# Reshaping a nanobody against a rosid AP complex sigma subunit

Target, AP complex subunit sigma from rosids (possibly one domain): MIHFVLLISRQGKVRLTKWYSPYSQKERTKVLRELSGVILTRGPKLCNFVEWRGYKVVYKRYASLYFCMCIDQDDNELEVLEIIHHYVEILDRYFGSL

Starting nanobody: QVQLQESGGGLVQSGGSLRLSCAASRNSDGVFGVGWYRQAPGNQRELVASISIRGRLNYVDSVKGRFTISRDIAENTVYLQMNSLNPEDTAVYYCKGGIFLDSEALPYWGKGTQVTVSS

Co-folded model of the target and the binder:
């Protein structure tokens, strides 16, 4: 299950949030702060997922944006990474046709 | 505040070269589907070249082999190298891209830069 989707800039600005699991506003704020710190400090050679609070967070950087999806530990991170790639392709087609 | 800004336009002789730059402001993040467009007097604005965030390039037939689009990710800047210019390339050149703000991706246009090619 995907619990949430985030877009985070290289400078730490949150550009998109989508919450699929119930999170209070206080919890959402804490998630954004903690996860931004974890993802943005990772070196470029590390793999495209990280364990966080008993979940897996799959992420990929495109230009100056980090696309992140939080999933369960038993979910397939490679399949989720492909979902991220597909989402980015849809965005590029949308803006490229306008 | 999000802005796209073109630079590098000017007057050049036929057969000459120019390099246009499209820079997002320092407050802007990644820009999706960046395209260069041009508008000559009396014409509609037309796509010239585009580069996707994944690096896929597209060119219209009239500029293939002469124009090259590229991106510098570190500087958040997209370039259009224009070689073998002819007077029919004379136009105002605009960049356009998609930028995420507040969970929305919206198109933004630059103000344009004039390119004038003399015979």

Numbering runs sequentially along each chain, following no antibody scheme. Residues belong to the binder unless marked as the target's. All structures and binding changes are computed predictions, not measurements.

The site spans target strands (Leu7, Arg15, Leu65), a loop (Ala63, Ser64) and a helical stretch (Val88, Asp92, Phe95). The binder's three CDR loops all reach it, and the starting design is the first lead.

## Trial 1

Problem: Say we introduce N27D, F32P, K96R and F100N. Predicted gain, loss or no change?

Solution: A large predicted loss, with no reliable pose. Phe32 and Phe100 cover hydrophobic target residues, including Leu65. Removing both rings plausibly hurts, though no substitution is isolated.

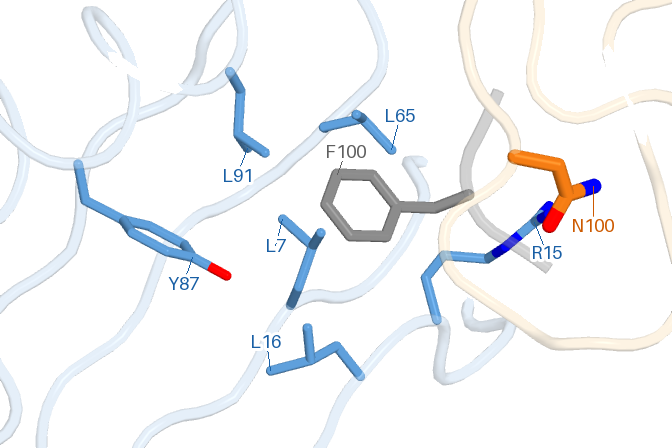
F100N (old side chain gray, new orange) near target Leu7, Arg15 and Leu65 (blue). Only one of the repeated predictions is pictured each time, with dashes for its possible hydrogen bonds; the text follows the consensus of the predictions, so the two can differ.

## Trial 2

Problem: Were the binder to carry I53Y and S103F, how would it fare?

Solution: Likely far worse, with its placement uncertain. Ile53 rests against target Tyr62, Val88 and Asp92, while Ser103 pairs backbones with target Arg15. Either spot may lack room for a ring.

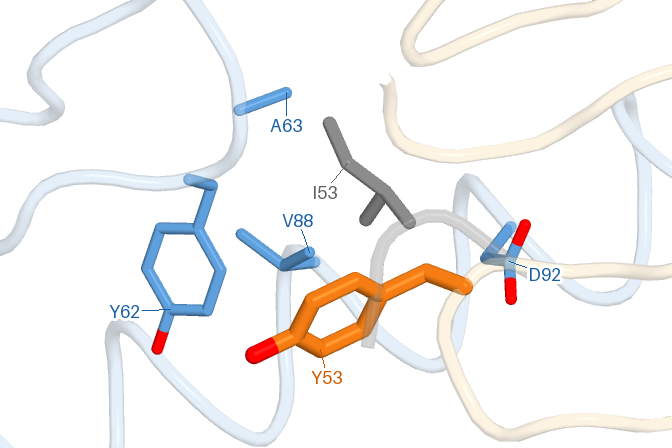
I53Y near target Tyr62, Val88 and Asp92.

## Trial 3

Problem: Claim: D29Y, G30L and S52H leave predicted binding about the same. True or false?

Solution: False; it falls sharply, and no dependable pose emerges. Tyrosine cannot reproduce Asp29's salt bridge to target Arg15. Larger residues may also crowd Gly30's backbone bond to target Ser64, or Ser52's place near target Asp92.

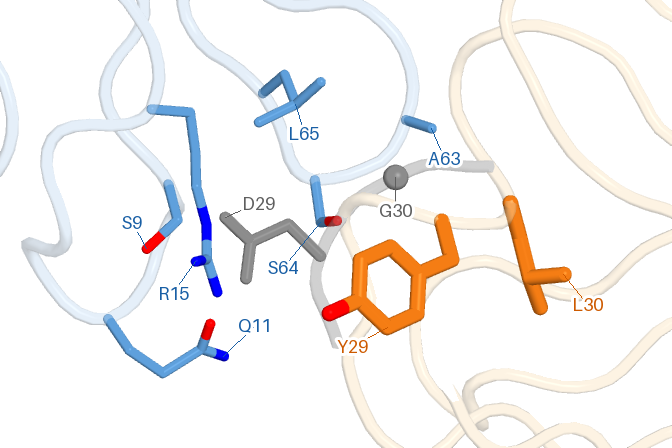
D29Y and G30L, overlaid on the earlier pose, near target Ser9, Arg15 and Ser64.

## Trial 4

Problem: What is the likely effect of R54L?

Solution: A predicted gain, making this the current lead. CDR2 gives up a salt bridge to target Glu89, but leucine lies against that residue and target Tyr62 and Val88. Ser52 gains a hydrogen bond to target Asp92. Nonpolar packing seems more valuable here than charge pairing.

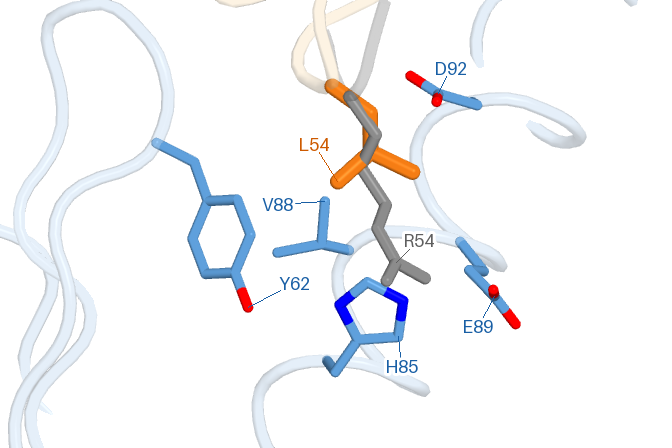
R54L near target Tyr62, Val88 and Glu89.

## Trial 5

Problem: Do S28R, R56H and K96P make a better or worse binder?

Solution: Much worse, by prediction, with no trustworthy pose. Ser28 and Arg56 only graze the target, but Lys96 hydrogen-bonds to the backbone of target Leu98. Proline cannot donate that bond and may distort the base of CDR3.

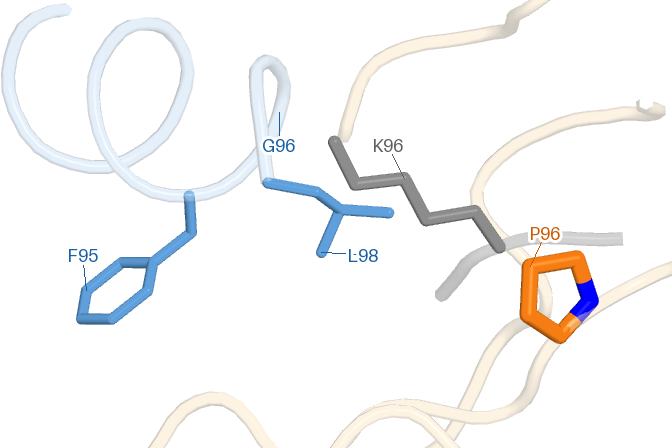
K96P near target Phe95, Gly96 and Leu98.

## Trial 6

Problem: Say we introduce G33D, L101V and A105P. Predicted gain, loss or no change?

Solution: A predicted gain, and all three join the current lead. Ala105 contacts target Tyr94, whereas proline reaches target Phe95 too, as does Phe100 now. Val101 remains peripheral. The added packing may offset Asp33's proximity to the like-charged target Asp92.

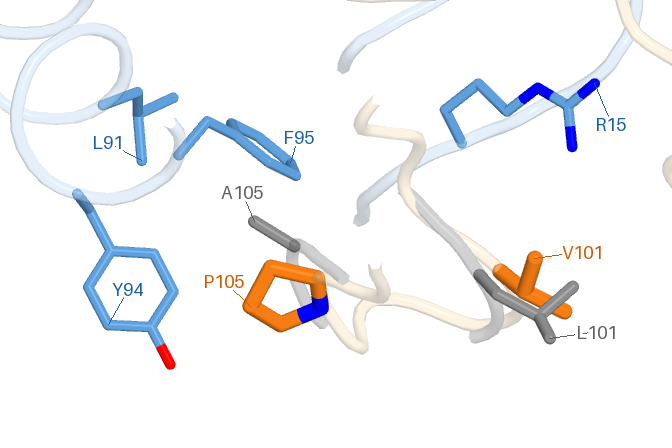
A105P and L101V near target Arg15, Tyr94 and Phe95.

## Trial 7

Problem: How would a binder carrying F32Y, L106F and P107K fare?

Solution: Likely far worse, without a credible pose. Phe32 nestles among target Leu7, Leu65, Phe67, Leu91 and Phe95, where a hydroxyl may be costly to bury. Leu106 and Pro107, near target Leu98, change too, so the cause is uncertain.

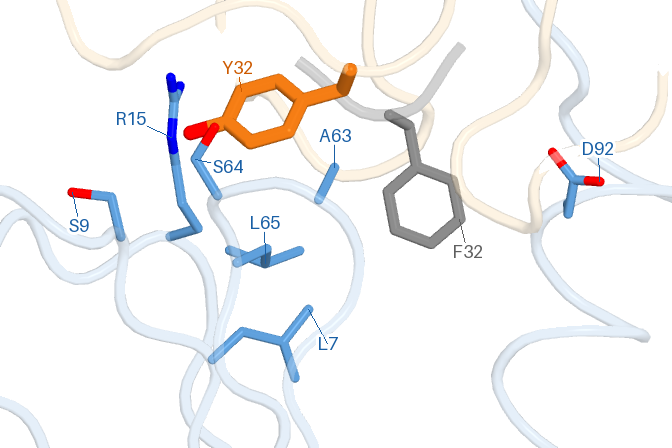
F32Y near target Leu7, Leu65 and Asp92.

## Trial 8

Problem: Claim: S28D with L106R binds about as well as the current lead. True or false?

Solution: True in the prediction, so neither is kept. Unlike serine, Asp28 forms salt bridges with target Lys13 and Arg15. However, Asn27, Asp29 and Gly30 lose backbone hydrogen bonds, perhaps cancelling the benefit. Position 106 stays marginal.

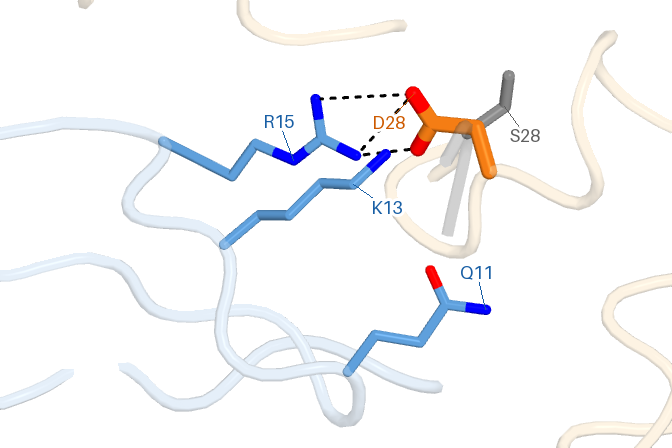
S28D near target Gln11, Lys13 and Arg15.

## Trial 9

Problem: What is the likely effect of G30E and P105M?

Solution: A predicted loss. Glu30 bonds to target Ser9 and Arg15, but Asp29 loses its hydrogen bonds to target Ser9 and Arg10, suggesting competition within CDR1. Met105 trades target Tyr94 for Leu91.

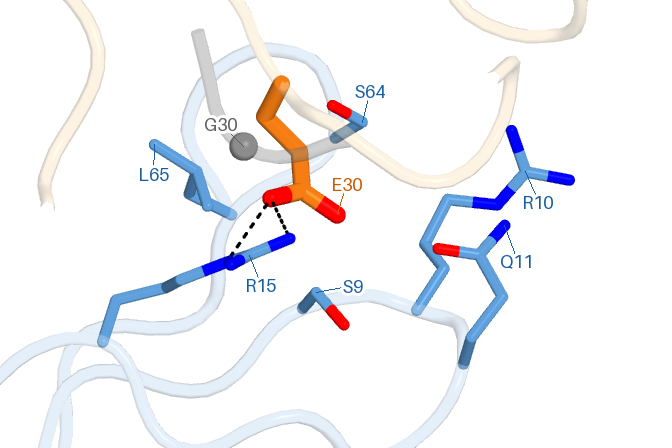
G30E near target Ser9, Arg15 and Ser64.

## Trial 10

Problem: Does I99T make a better or worse binder?

Solution: Much worse, by prediction. Ile99 in CDR3 leans on target Arg15, and the smaller, more polar threonine yields no convincing pose. Lost support for the loop is one possible reason.

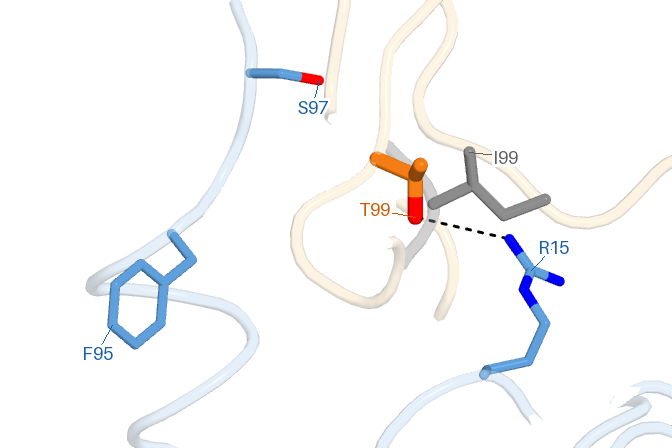
I99T near target Arg15 and Phe95.

## Trial 11

Problem: Say we introduce G98A and I99T together. Predicted gain, loss or no change?

Solution: A predicted gain, giving a new current lead. Ala98 presses on target Phe95, which glycine only brushes, and Thr99 keeps the contact with target Arg15. Arg56 gains a salt bridge to target Asp92. Comparison with trial 10 shows that alanine rescues the threonine variant, perhaps by filling space and stiffening CDR3.

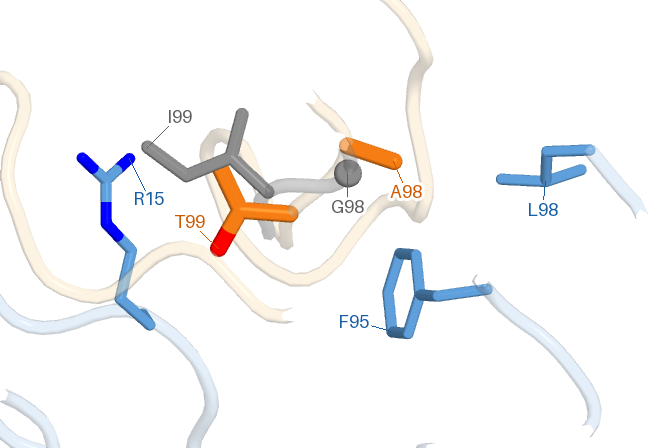
G98A and I99T near target Arg15 and Phe95.

## Trial 12

Problem: How would the current lead fare with S28D alone?

Solution: Likely worse. This time aspartate merely skims target Arg15, forming no salt bridge, and Asn27 loses its backbone bond to target Gln11. Nearby opposite charges do not guarantee pairing.

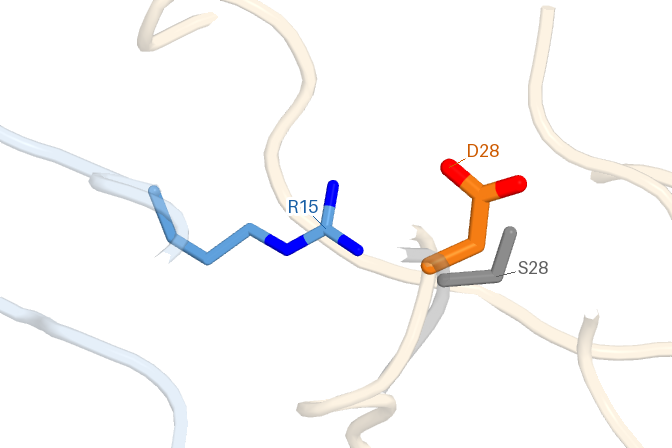
S28D near target Arg15.

## Trial 13

Problem: Claim: D33P, L54R, P105A and L106R leave predicted binding about the same. True or false?

Solution: False; it drops steeply. Arg54 regains its salt bridge to target Glu89, and Ala105 keeps proline's partners. But Pro33 abandons target Phe95 and Gly96, Arg106 has no stable contact, and CDR1 sheds hydrogen bonds. The blame cannot be apportioned.

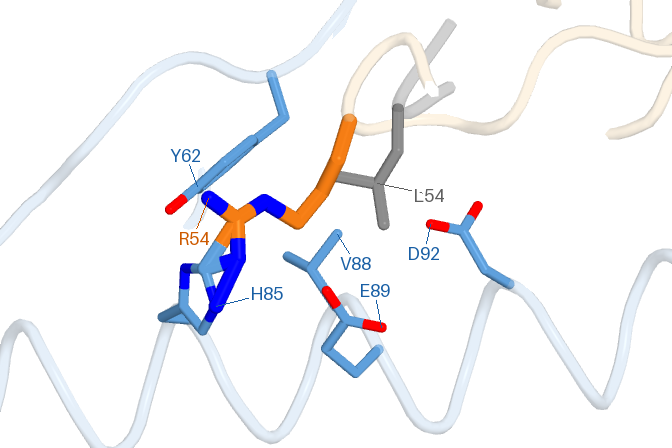
L54R near target Tyr62, Val88 and Glu89.

## Trial 14

Problem: What is the likely effect of R26K, S28N, F100N and L106F?

Solution: A large predicted loss, with no reliable pose. Three positions are peripheral, but Phe100 spans target Leu7, Arg15, Leu16, Leu91 and Phe95. A small polar amide there is the main suspect.

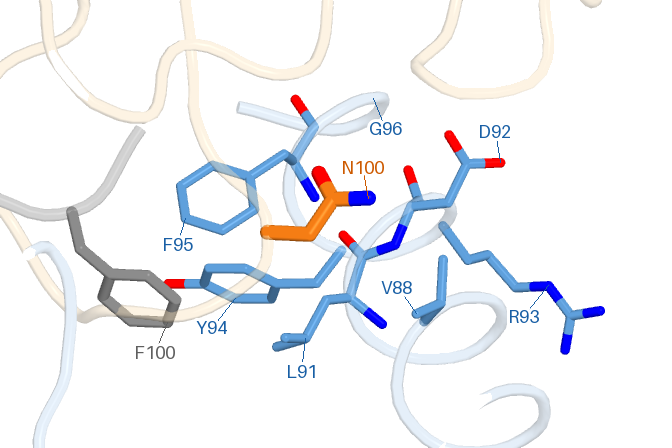
F100N, overlaid on the earlier pose, with target Leu91, Asp92 and Phe95.

## Trial 15

Problem: Do G30L, L54K, F100L and L106F make a better or worse binder?

Solution: Much worse, by prediction. Leu100 no longer reaches target Leu7 or Leu91, and Leu30 loses glycine's bond to target Ser64. Lys54 bonds to target His85 and Glu89, apparently without compensating. Phe106 remains marginal.

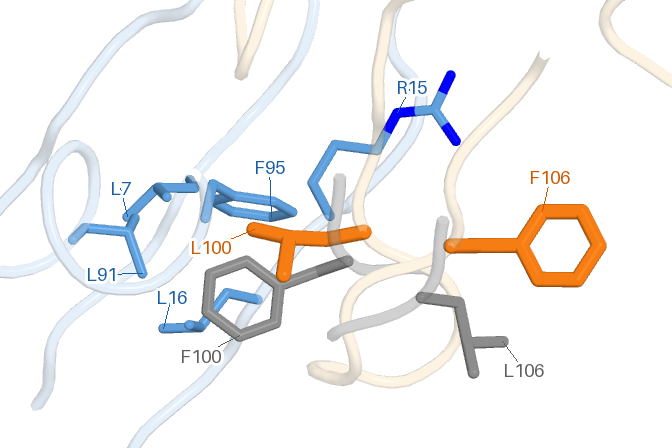
F100L and L106F near target Leu7, Leu91 and Phe95.

## Trial 16

Problem: Say we introduce F32H and S103R. Predicted gain, loss or no change?

Solution: A large predicted loss, with the pose unresolved. Histidine brings polar atoms into Phe32's hydrophobic pocket. Arginine forfeits Ser103's hydrogen bond to the backbone of target Thr17 and puts positive charge near target Arg15. Either could be responsible.

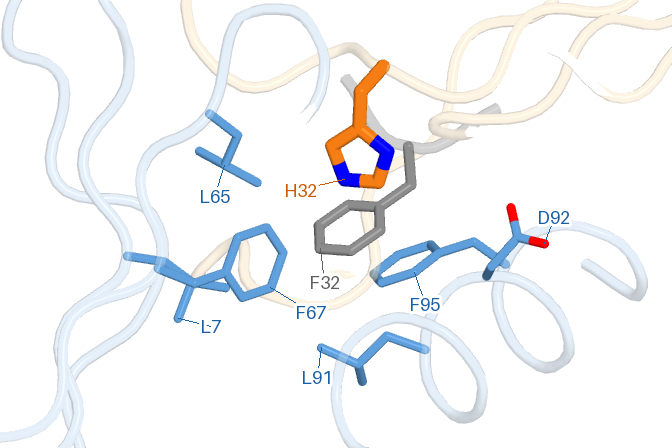
F32H, overlaid on the earlier pose, near target Leu65, Phe67 and Phe95.

## Trial 17

Problem: How would a binder carrying S28K fare?

Solution: Likely far worse. Like serine, lysine only grazes target Gln11 and Arg15, but Asn27 and Asp29 lose bonds to the target's Arg10–Gln11 loop. Repulsion from target Lys13 and Arg15 may contribute, although trial 12 shows that charge is not everything here.

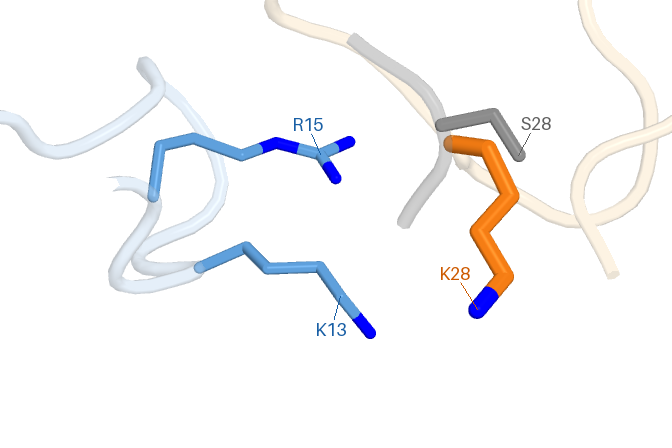
S28K near target Lys13 and Arg15.

## Trial 18

Problem: Claim: S28D, L57I, L106R and P107A leave predicted binding about the same. True or false?

Solution: False; it improves, and all four are kept. Asp28 now forms a salt bridge with target Lys13 and a backbone bond to target Arg15, while Arg56 gains a bond to the backbone of target Asp92. The other three substitutions make little or no contact. Since S28D alone scores as a loss, they may help indirectly by adjusting the loops.

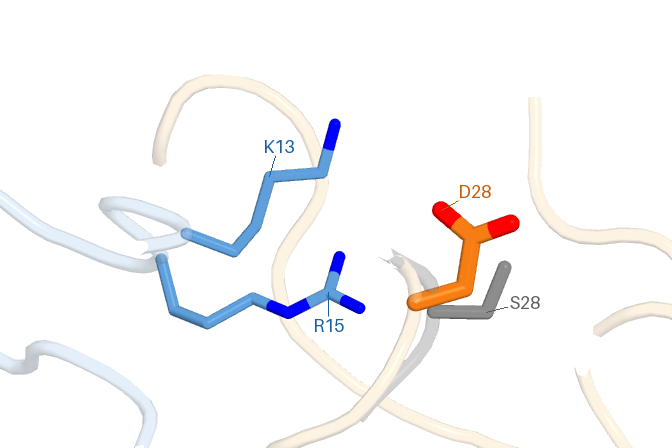
S28D near target Lys13 and Arg15.

## What the target wants

The best design combines trials 4, 6, 11 and 18. It has a confidently modelled interface and is predicted to bind far better than the start.

Final sequence: QVQLQESGGGLVQSGGSLRLSCAASRNDDGVFDVGWYRQAPGNQRELVASISILGRINYVDSVKGRFTISRDIAENTVYLQMNSLNPEDTAVYYCKGATFVDSEPRAYWGKGTQVTVSS

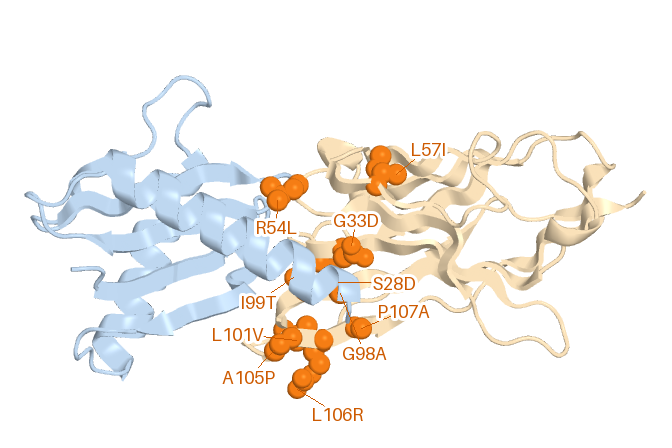
The final complex, with the target pale blue, the binder pale orange and changed side chains as orange spheres.

The predictions favor a hydrophobic center, with Phe32 and Phe100 against target Leu7, Leu91 and Phe95, and compact Ala98 and Pro105 alongside. In CDR2, they favor aliphatic Ile53 and Leu54 on target Tyr62, with Ser52 and Arg56 bonding to target Asp92.

At the polar edge, they favor Asp29, Gly30 and a small Ser103, which hydrogen-bond to the target's strand and loops, plus Lys96 reaching target Leu98. Asp28 and Thr99 are favored only alongside other substitutions.

They disfavor lysine at 28 and arginine at 54. Replacing either central phenylalanine or enlarging Gly30 also looks best avoided, though these changes appear only in combinations. New salt bridges seem to offer little when they displace existing packing or hydrogen bonds.